An aspartate on a helix of our target, the ribosome assembly RNA-binding protein YhbY from Bacillota, sits amid other acidic residues, with leucine-bearing loops nearby. Facing it is an 88-residue minibinder.

Here is the target: MLTGKQRAYLKSMANKMEPVFQIGKNGLTDNFLKQVEDYLEANELVKIKVLKNSLLDASDMAHEIADAIGAEFVQSLGNKFVLYKESKNNKKIQLP

And here is the starting binder: MSLEEVVREVARKFLGDEDAEVFLAARNDIEEYEKNKEEFRKARRRLIRAAKKALKEESNPEDRARYEIAKLVAQMRWEKAEELAARL

The predicted pose of the binder on its target:
Amino acid sequence: MLTGKQRAYLKSMANKMEPVFQIGKNGLTDNFLKQVEDYLEANELVKIKVLKNSLLDASDMAHEIADAIGAEFVQSLGNKFVLYKESKNNKKIQLP
Amino acid sequence: MSLEEVVREVARKFLGDEDAEVFLAARNDIEEYEKNKEEFRKARRRLIRAAKKALKEESNPEDRARYEIAKLVAQMRWEKAEELAARL
Repeated sequence: MLTGKQRAYLKSMANKMEPVFQIGKNGLTDNFLKQVEDYLEANELVKIKVLKNSLLDASDMAHEIADAIGAEFVQSLGNKFVLYKESKNNKKIQLP
Repeated sequence: MSLEEVVREVARKFLGDEDAEVFLAARNDIEEYEKNKEEFRKARRRLIRAAKKALKEESNPEDRARYEIAKLVAQMRWEKAEELAARL
């Protein structure tokens, strides 16, 4: 689990990021989860947007995805959230 | 047994009738979701927690499958829930 300092550091990195994934009415498919996990292996940090008409809550989705793929929750703000997962082969982020 | 029947039965068992209806009404209806957003979120979290606890204690395969299906639906893993329901 991230410390408060580590989470704050990742939030500052995430502030300027644009979402690269969207979650819609299909929920959390296995294919979607795999795509997010692969993205995190390459990049370690991801921002995801929950579509307004999806019947989904961004905070709830963030925690469910983090649990499913072994990622860490960083931030949920509005309809967007940020996840972190240390890469095995492409480490880029040095946490404080 | 249909996915909807399983979810209804398990939700009523773990949440009671009133909170189960909040969950059931809002899960597929944007207008009901917007009316009861916070109560729906509470019901969803309670259902997940209750199903996880029951799965630790339940040995009956059919009951375990029903609890697992309801948990997956509450977790918004609808595709996986349908796959499991098709085997019942």

Every structure and binding outcome we discuss is computed rather than measured.

That aspartate is Asp60, and it forms salt bridges with the binder's Arg44 and Arg45. Elsewhere, binder Tyr33 rests against target Leu55, and a binder loop carrying Met76 and Arg77 runs past target Leu28. Each trial changes the best binder so far, which we call the parent, and only an improvement is carried forward.

## Trial 1: R77S

Variant R77S behaves, in prediction, as a compromised binder. Arg77 pairs with target Asp30 and lies against Leu28 and Leu33. Serine offers neither that charge nor that reach, which may be why the binder can no longer be placed reliably.

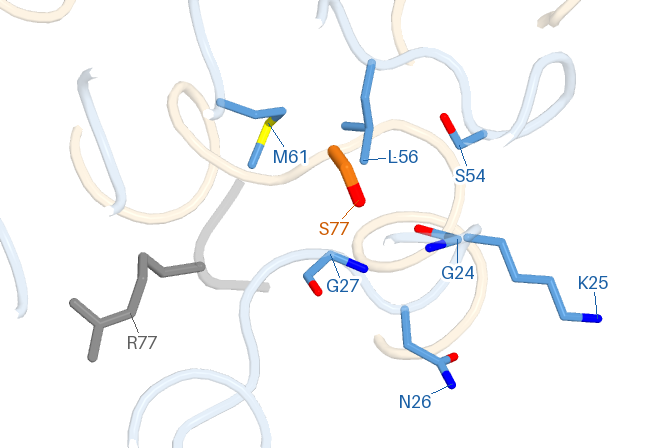
R77S is overlaid on the parent's pose near target Asn26, Gly27 and Leu56, with the old side chain gray, the new orange and target residues blue. In every panel, a dashed line is a polar contact in that particular model; a bond that most other predictions lack is treated as absent in the text.

## Trial 2: R27L

Introducing R27L keeps the predicted affinity about level. Arginine and leucine alike only graze target Leu55 from helix 2. Binder Glu79 also trades its closeness to the like-charged target Asp30 for contact with Thr29, without evident benefit, so the parent stays.

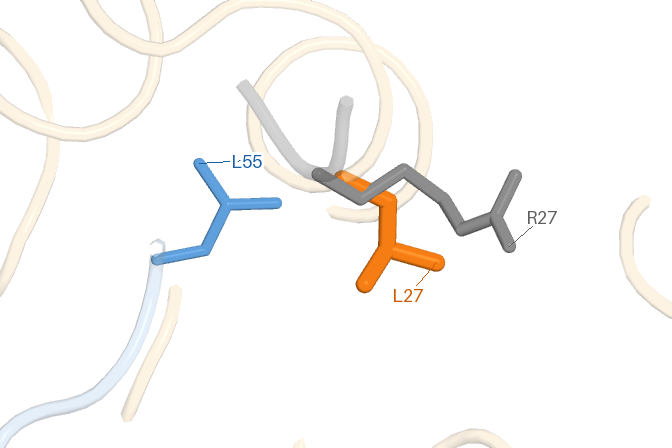
R27L appears beside target Leu55.

## Trial 3: K80Y

Here is the binder carrying K80Y, which is predicted to underperform the parent. Lys80, on helix 5, only brushes target Asp30, yet tyrosine leaves the pose uncertain. A positive charge may suit that acidic neighbor better than a bulky ring.

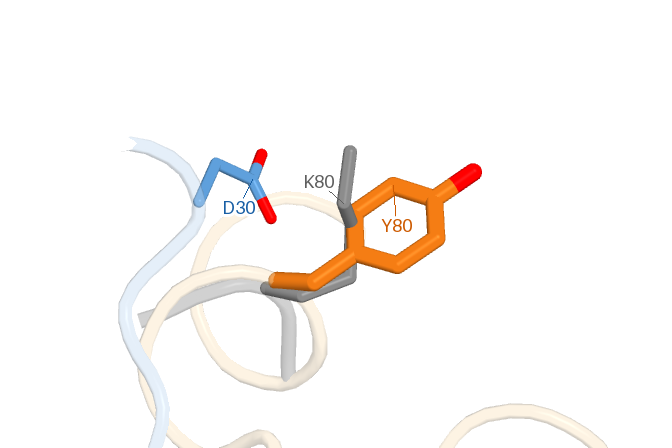
K80Y appears beside target Asp30.

## Trial 4: R44Q and R77A

When R44Q and R77A enter the parent, predicted binding declines. Neither replacement can form the arginines' salt bridges, from Arg44 to target Asp60 and Glu64 and from Arg77 to target Asp30. No dependable pose emerges, and we cannot apportion the loss.

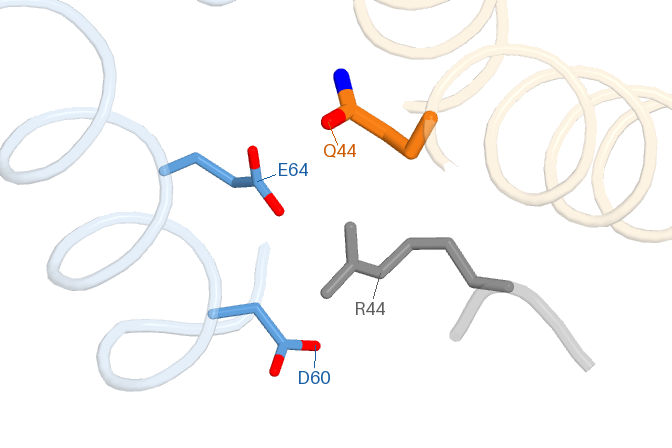
R44Q is overlaid on the parent's pose near target Asp60 and Glu64.

## Trial 5: D29L and Y33M

The variant with D29L and Y33M seems, in prediction, to bind less strongly than the parent. Binder Asp29, in a loop, has no consistent partner, while Tyr33 meets target Leu55 from helix 3. The variant's placement is uncertain, and either change could be responsible.

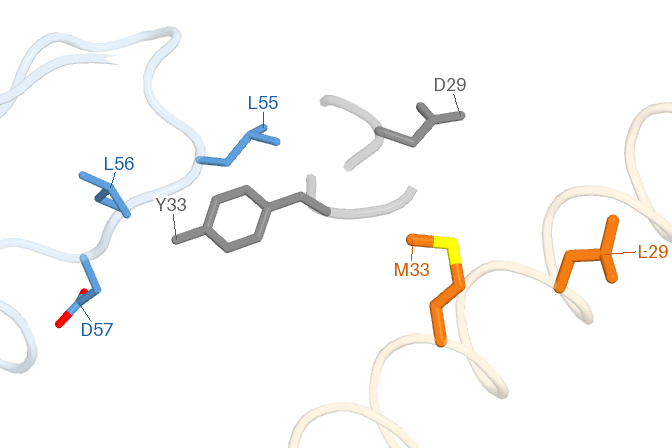
D29L and Y33M are overlaid on the parent's pose near target Leu55, Leu56 and Asp57.

## Trial 6: I30P

Variant I30P is modelled as an improved binder. Isoleucine only skims target Leu55, whereas proline settles against it. This is also the start of helix 3, where proline's rigid ring may steady the backbone. We carry I30P forward.

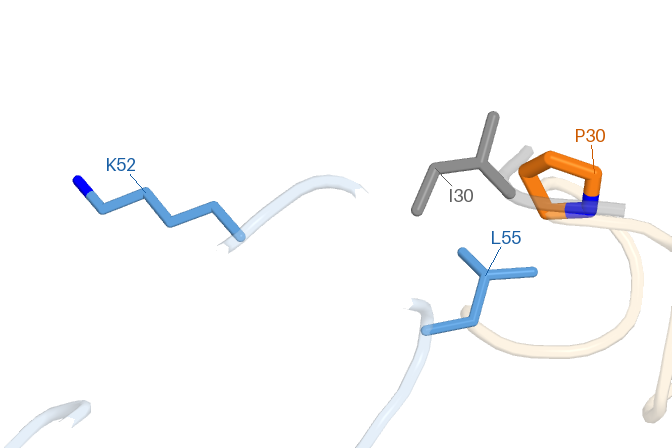
I30P appears with target Lys52 and Leu55.

## Trial 7: R44M

Introducing R44M lowers the predicted affinity. From helix 3, Arg44 bridges target Asp60 and Glu64. Methionine is long but neutral and yields no reliable pose, suggesting that length cannot replace charge here.

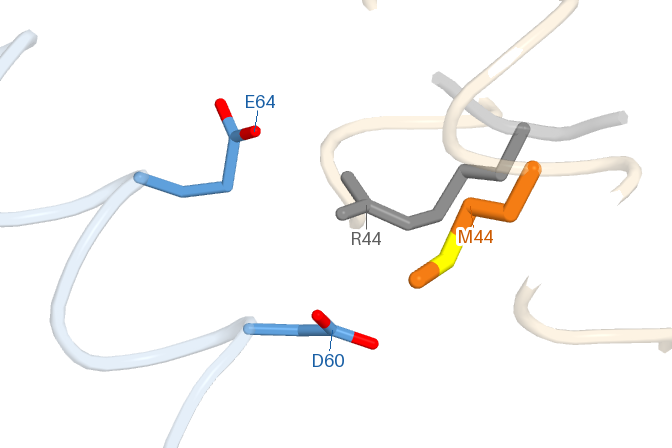
R44M appears with target Asp60 and Glu64.

## Trial 8: R45H

Carrying R45H, the binder roughly matches the parent in computed binding. Arg45's salt bridge to target Asp60 gives way to a faint histidine contact. Apparently this bridge matters less than those of neighboring Arg44. The parent stays.

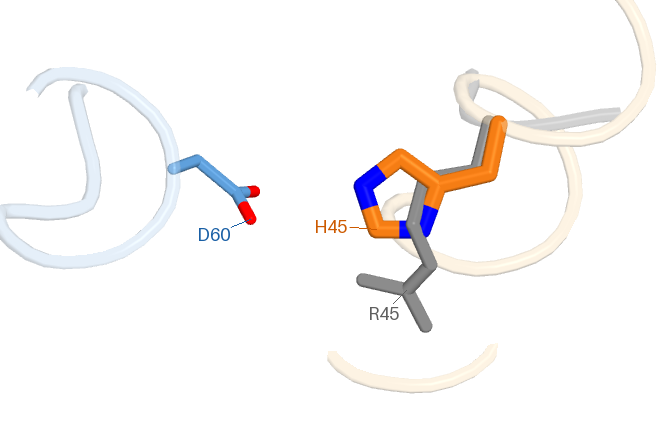
R45H appears beside target Asp60.

## Trial 9: E38K and E39R

When E38K and E39R enter the parent, predicted binding improves greatly. Neither helix 3 position holds a contact with the target, before or after, so contacts do not explain this. Swapping negative charges for positive ones may improve long-range attraction to the acidic site. We keep both, without knowing each one's share.

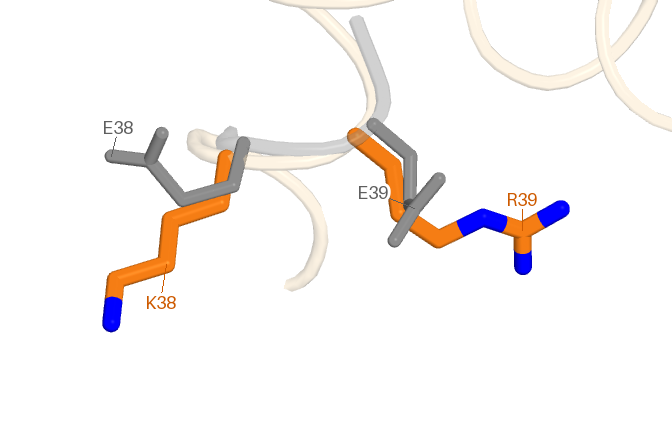
E38K and E39R appear with no target residue close enough to draw.

## Trial 10: M76I and R77M

The variant with M76I and R77M is expected to bind far less strongly than the parent. Met76 makes a backbone hydrogen bond with target Leu28 and nestles against Leu56, Asp60, Met61 and Glu64. Arg77 pairs with target Asp30 and touches Leu33. The pose becomes uncertain, perhaps through lost charge, a branched side chain crowding the loop, or both.

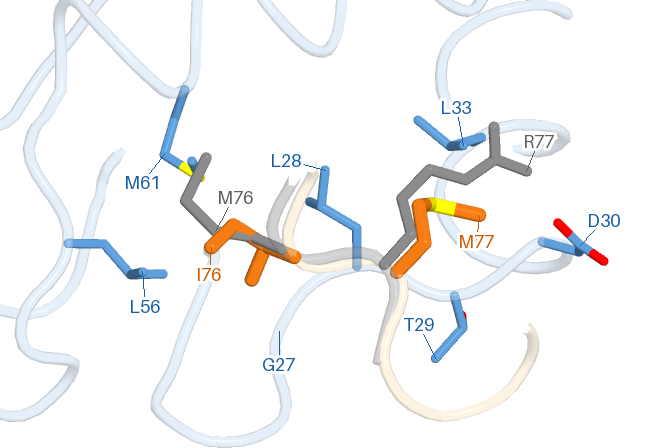
M76I and R77M appear with target Leu28, Asp30, Leu33, Leu56 and Met61.

## Trial 11: L24I

Variant L24I is modelled as a weaker binder. Neither side chain consistently reaches the target from helix 2, so contacts offer no explanation. Isoleucine's branching might disturb the binder's own packing.

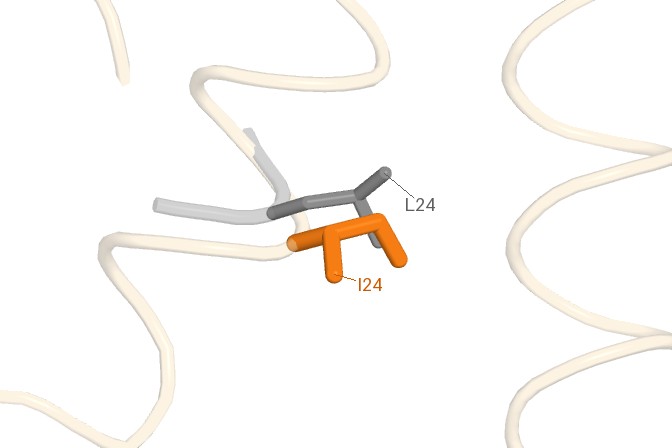
L24I appears with no target residue close enough to draw.

## Trial 12: I48V

Introducing I48V raises the predicted affinity. Both side chains only graze target Glu64 from helix 3, and the contacts do not reveal why the smaller one does better. Val48 joins the parent.

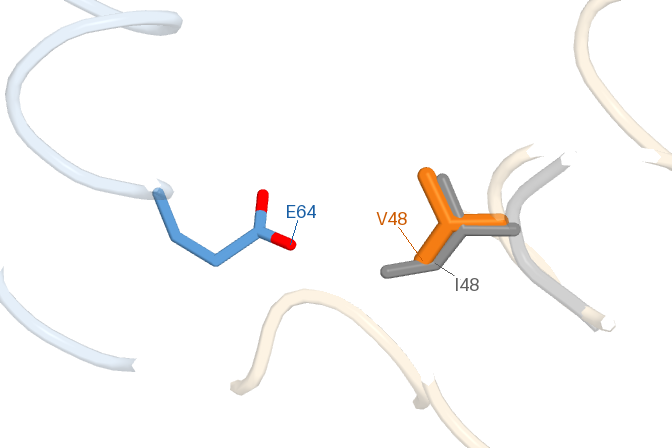
I48V appears beside target Glu64.

## Trial 13: P30K and R77F

Here is the binder carrying P30K and R77F, which falls far short of the parent in predicted binding. We remove the proline that meets target Leu55, and phenylalanine cannot replace Arg77's salt bridge to target Asp30. No trustworthy pose remains, and either change may contribute.

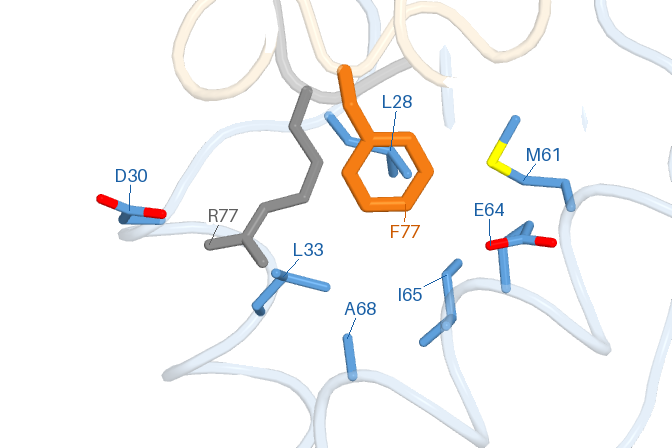
R77F appears with target Leu28, Asp30, Leu33 and Met61.

## Trial 14: M76G

When M76G enters the parent, predicted binding holds steady. Glycine loses methionine's contacts with target Leu56, Met61 and Glu64 but keeps the backbone hydrogen bond to Leu28. New contacts may compensate: binder Gln75 hydrogen-bonds to target Glu64, binder Arg77 meets target Leu28, and binder Glu79 hydrogen-bonds to the backbone of target Asp30. We retain Met76.

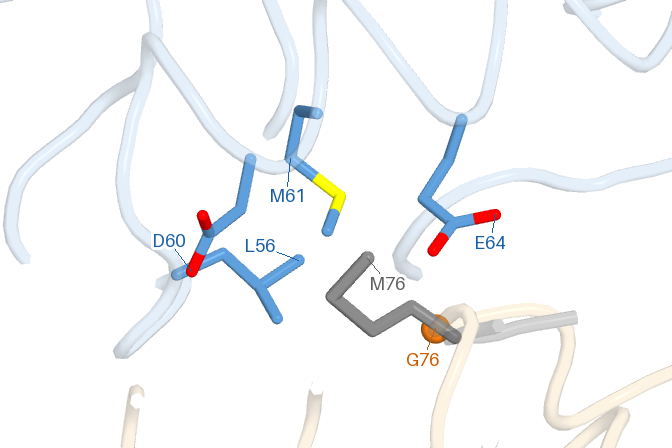
M76G appears with target Leu56, Asp60, Met61 and Glu64.

## Trial 15: Y33F

The Y33F variant seems, in prediction, to bind far less strongly than the parent. Phenylalanine still rests against target Leu55, as tyrosine does. Only the hydroxyl is missing, so we infer that it matters, though the contacts do not show how.

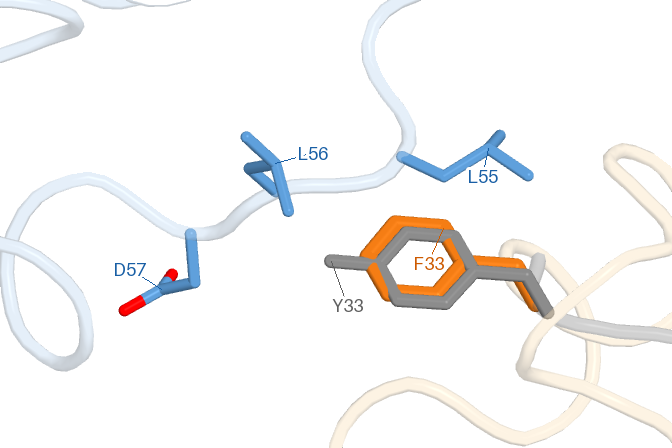
Y33F appears with target Leu55, Leu56 and Asp57.

## Trial 16: R77V

Variant R77V is modelled as a severely compromised binder, with no settled pose. Arg77 offers a charged tip to target Asp30 and a long flank to Leu33. Valine, like serine earlier, is short and neutral, so this position probably needs charge, reach or both.

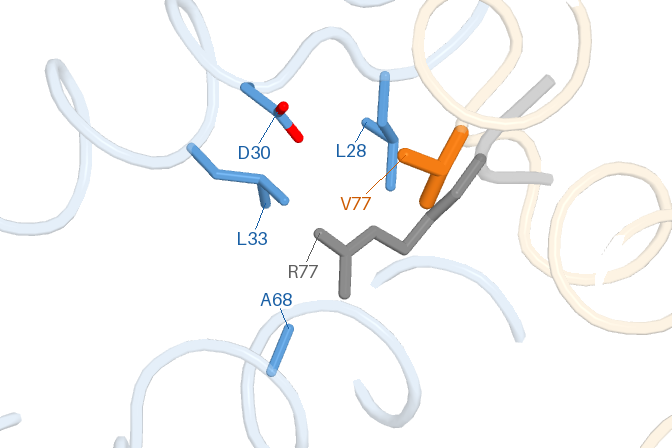
R77V appears with target Leu28, Asp30, Leu33 and Ala68.

## Trial 17: R44E

Introducing R44E sharply lowers the predicted affinity. Where arginine bridges target Asp60 and Glu64, glutamate would face them with their own charge, and the binder finds no convincing placement. Together with R44M, this points to a need for positive charge.

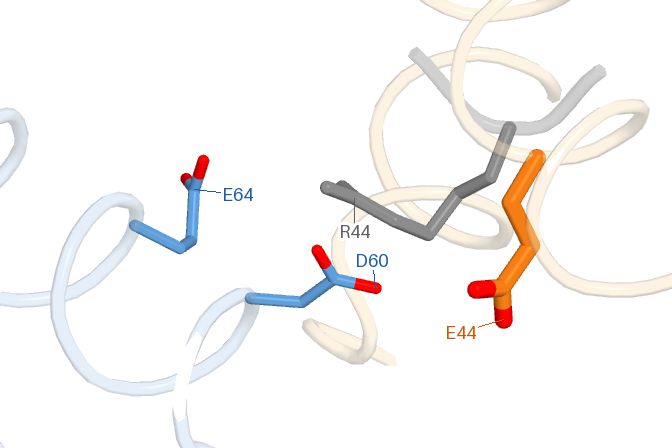
R44E appears with target Asp60 and Glu64.

## Trial 18: R27I and Y33M

Carrying R27I and Y33M, the binder greatly underperforms the parent in computed binding. Met33 still meets target Leu55, but Ile27 loses arginine's faint contact there. Binder Pro30 also parts from target Leu55, Arg41 loses its salt bridge to target Asp60, and Met76 leaves target Glu64. Y33F makes the missing tyrosine a plausible cause, although R27I is not tested alone.

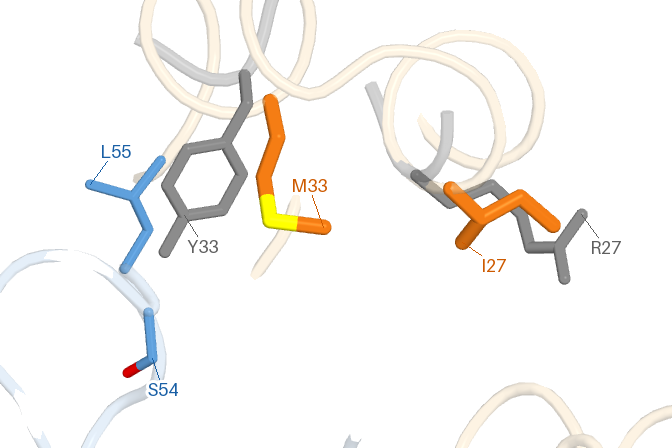
R27I and Y33M appear near target Ser54 and Leu55, with the parent overlaid on the new pose.

## Trial 19: P30V

When P30V enters the parent, predicted binding declines. Valine lies against target Leu55 as proline does, so that contact alone cannot explain the difference. Proline beats both valine and isoleucine, perhaps because it better shapes the start of helix 3.

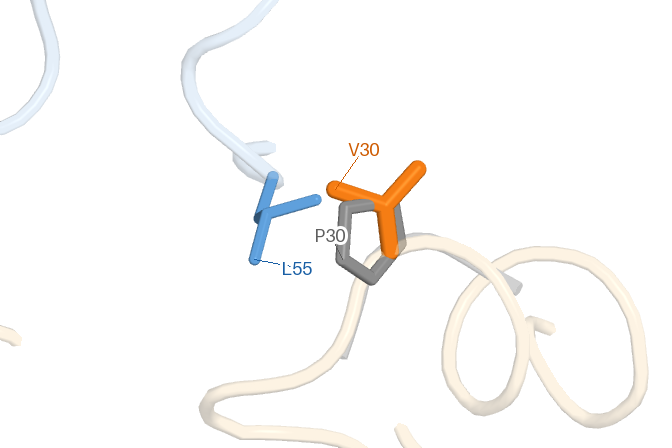
P30V appears beside target Leu55.

## What this target asks of a binder

The best design comes from trial 12. It carries I30P, E38K, E39R and I48V, and is predicted to bind far better than the starting binder.

Here is its sequence: MSLEEVVREVARKFLGDEDAEVFLAARNDPEEYEKNKKRFRKARRRLVRAAKKALKEESNPEDRARYEIAKLVAQMRWEKAEELAARL

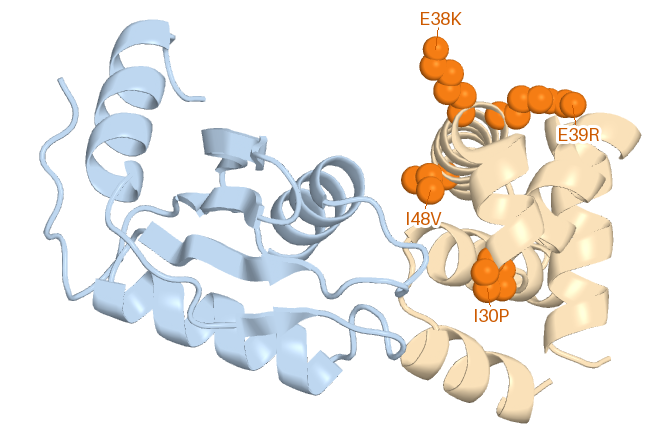
The final complex shows the target in pale blue and the binder in pale orange, with side chains that differ from the start as orange spheres.

The predictions favor long, positive side chains facing this acidic site, above all binder Arg44 at target Asp60 and Glu64, and binder Arg77 at target Asp30. Further salt bridges join Arg41 to target Asp57 and Asp60, Lys52 to target Asp67, and Lys80 to target Asp30. Binder Lys38 and Arg39 help as a pair without steady contact.

Around target Leu55, the predictions favor binder Pro30 and Tyr33, hydroxyl included. Binder position 76 offers its backbone to target Leu28, while Trp78, never varied, covers target Asn26, Gly27 and Leu56. At the binder's margins, Val48 and Leu24 each fare better than isoleucine, and R27L, R45H and M76G are individually tolerated.

The changes to avoid, by these predictions, are neutral or acidic replacements for Arg44, short neutral ones for Arg77, tyrosine at position 80, and trading Pro30 or Tyr33 for a simple hydrophobic side chain, even one that still reaches target Leu55.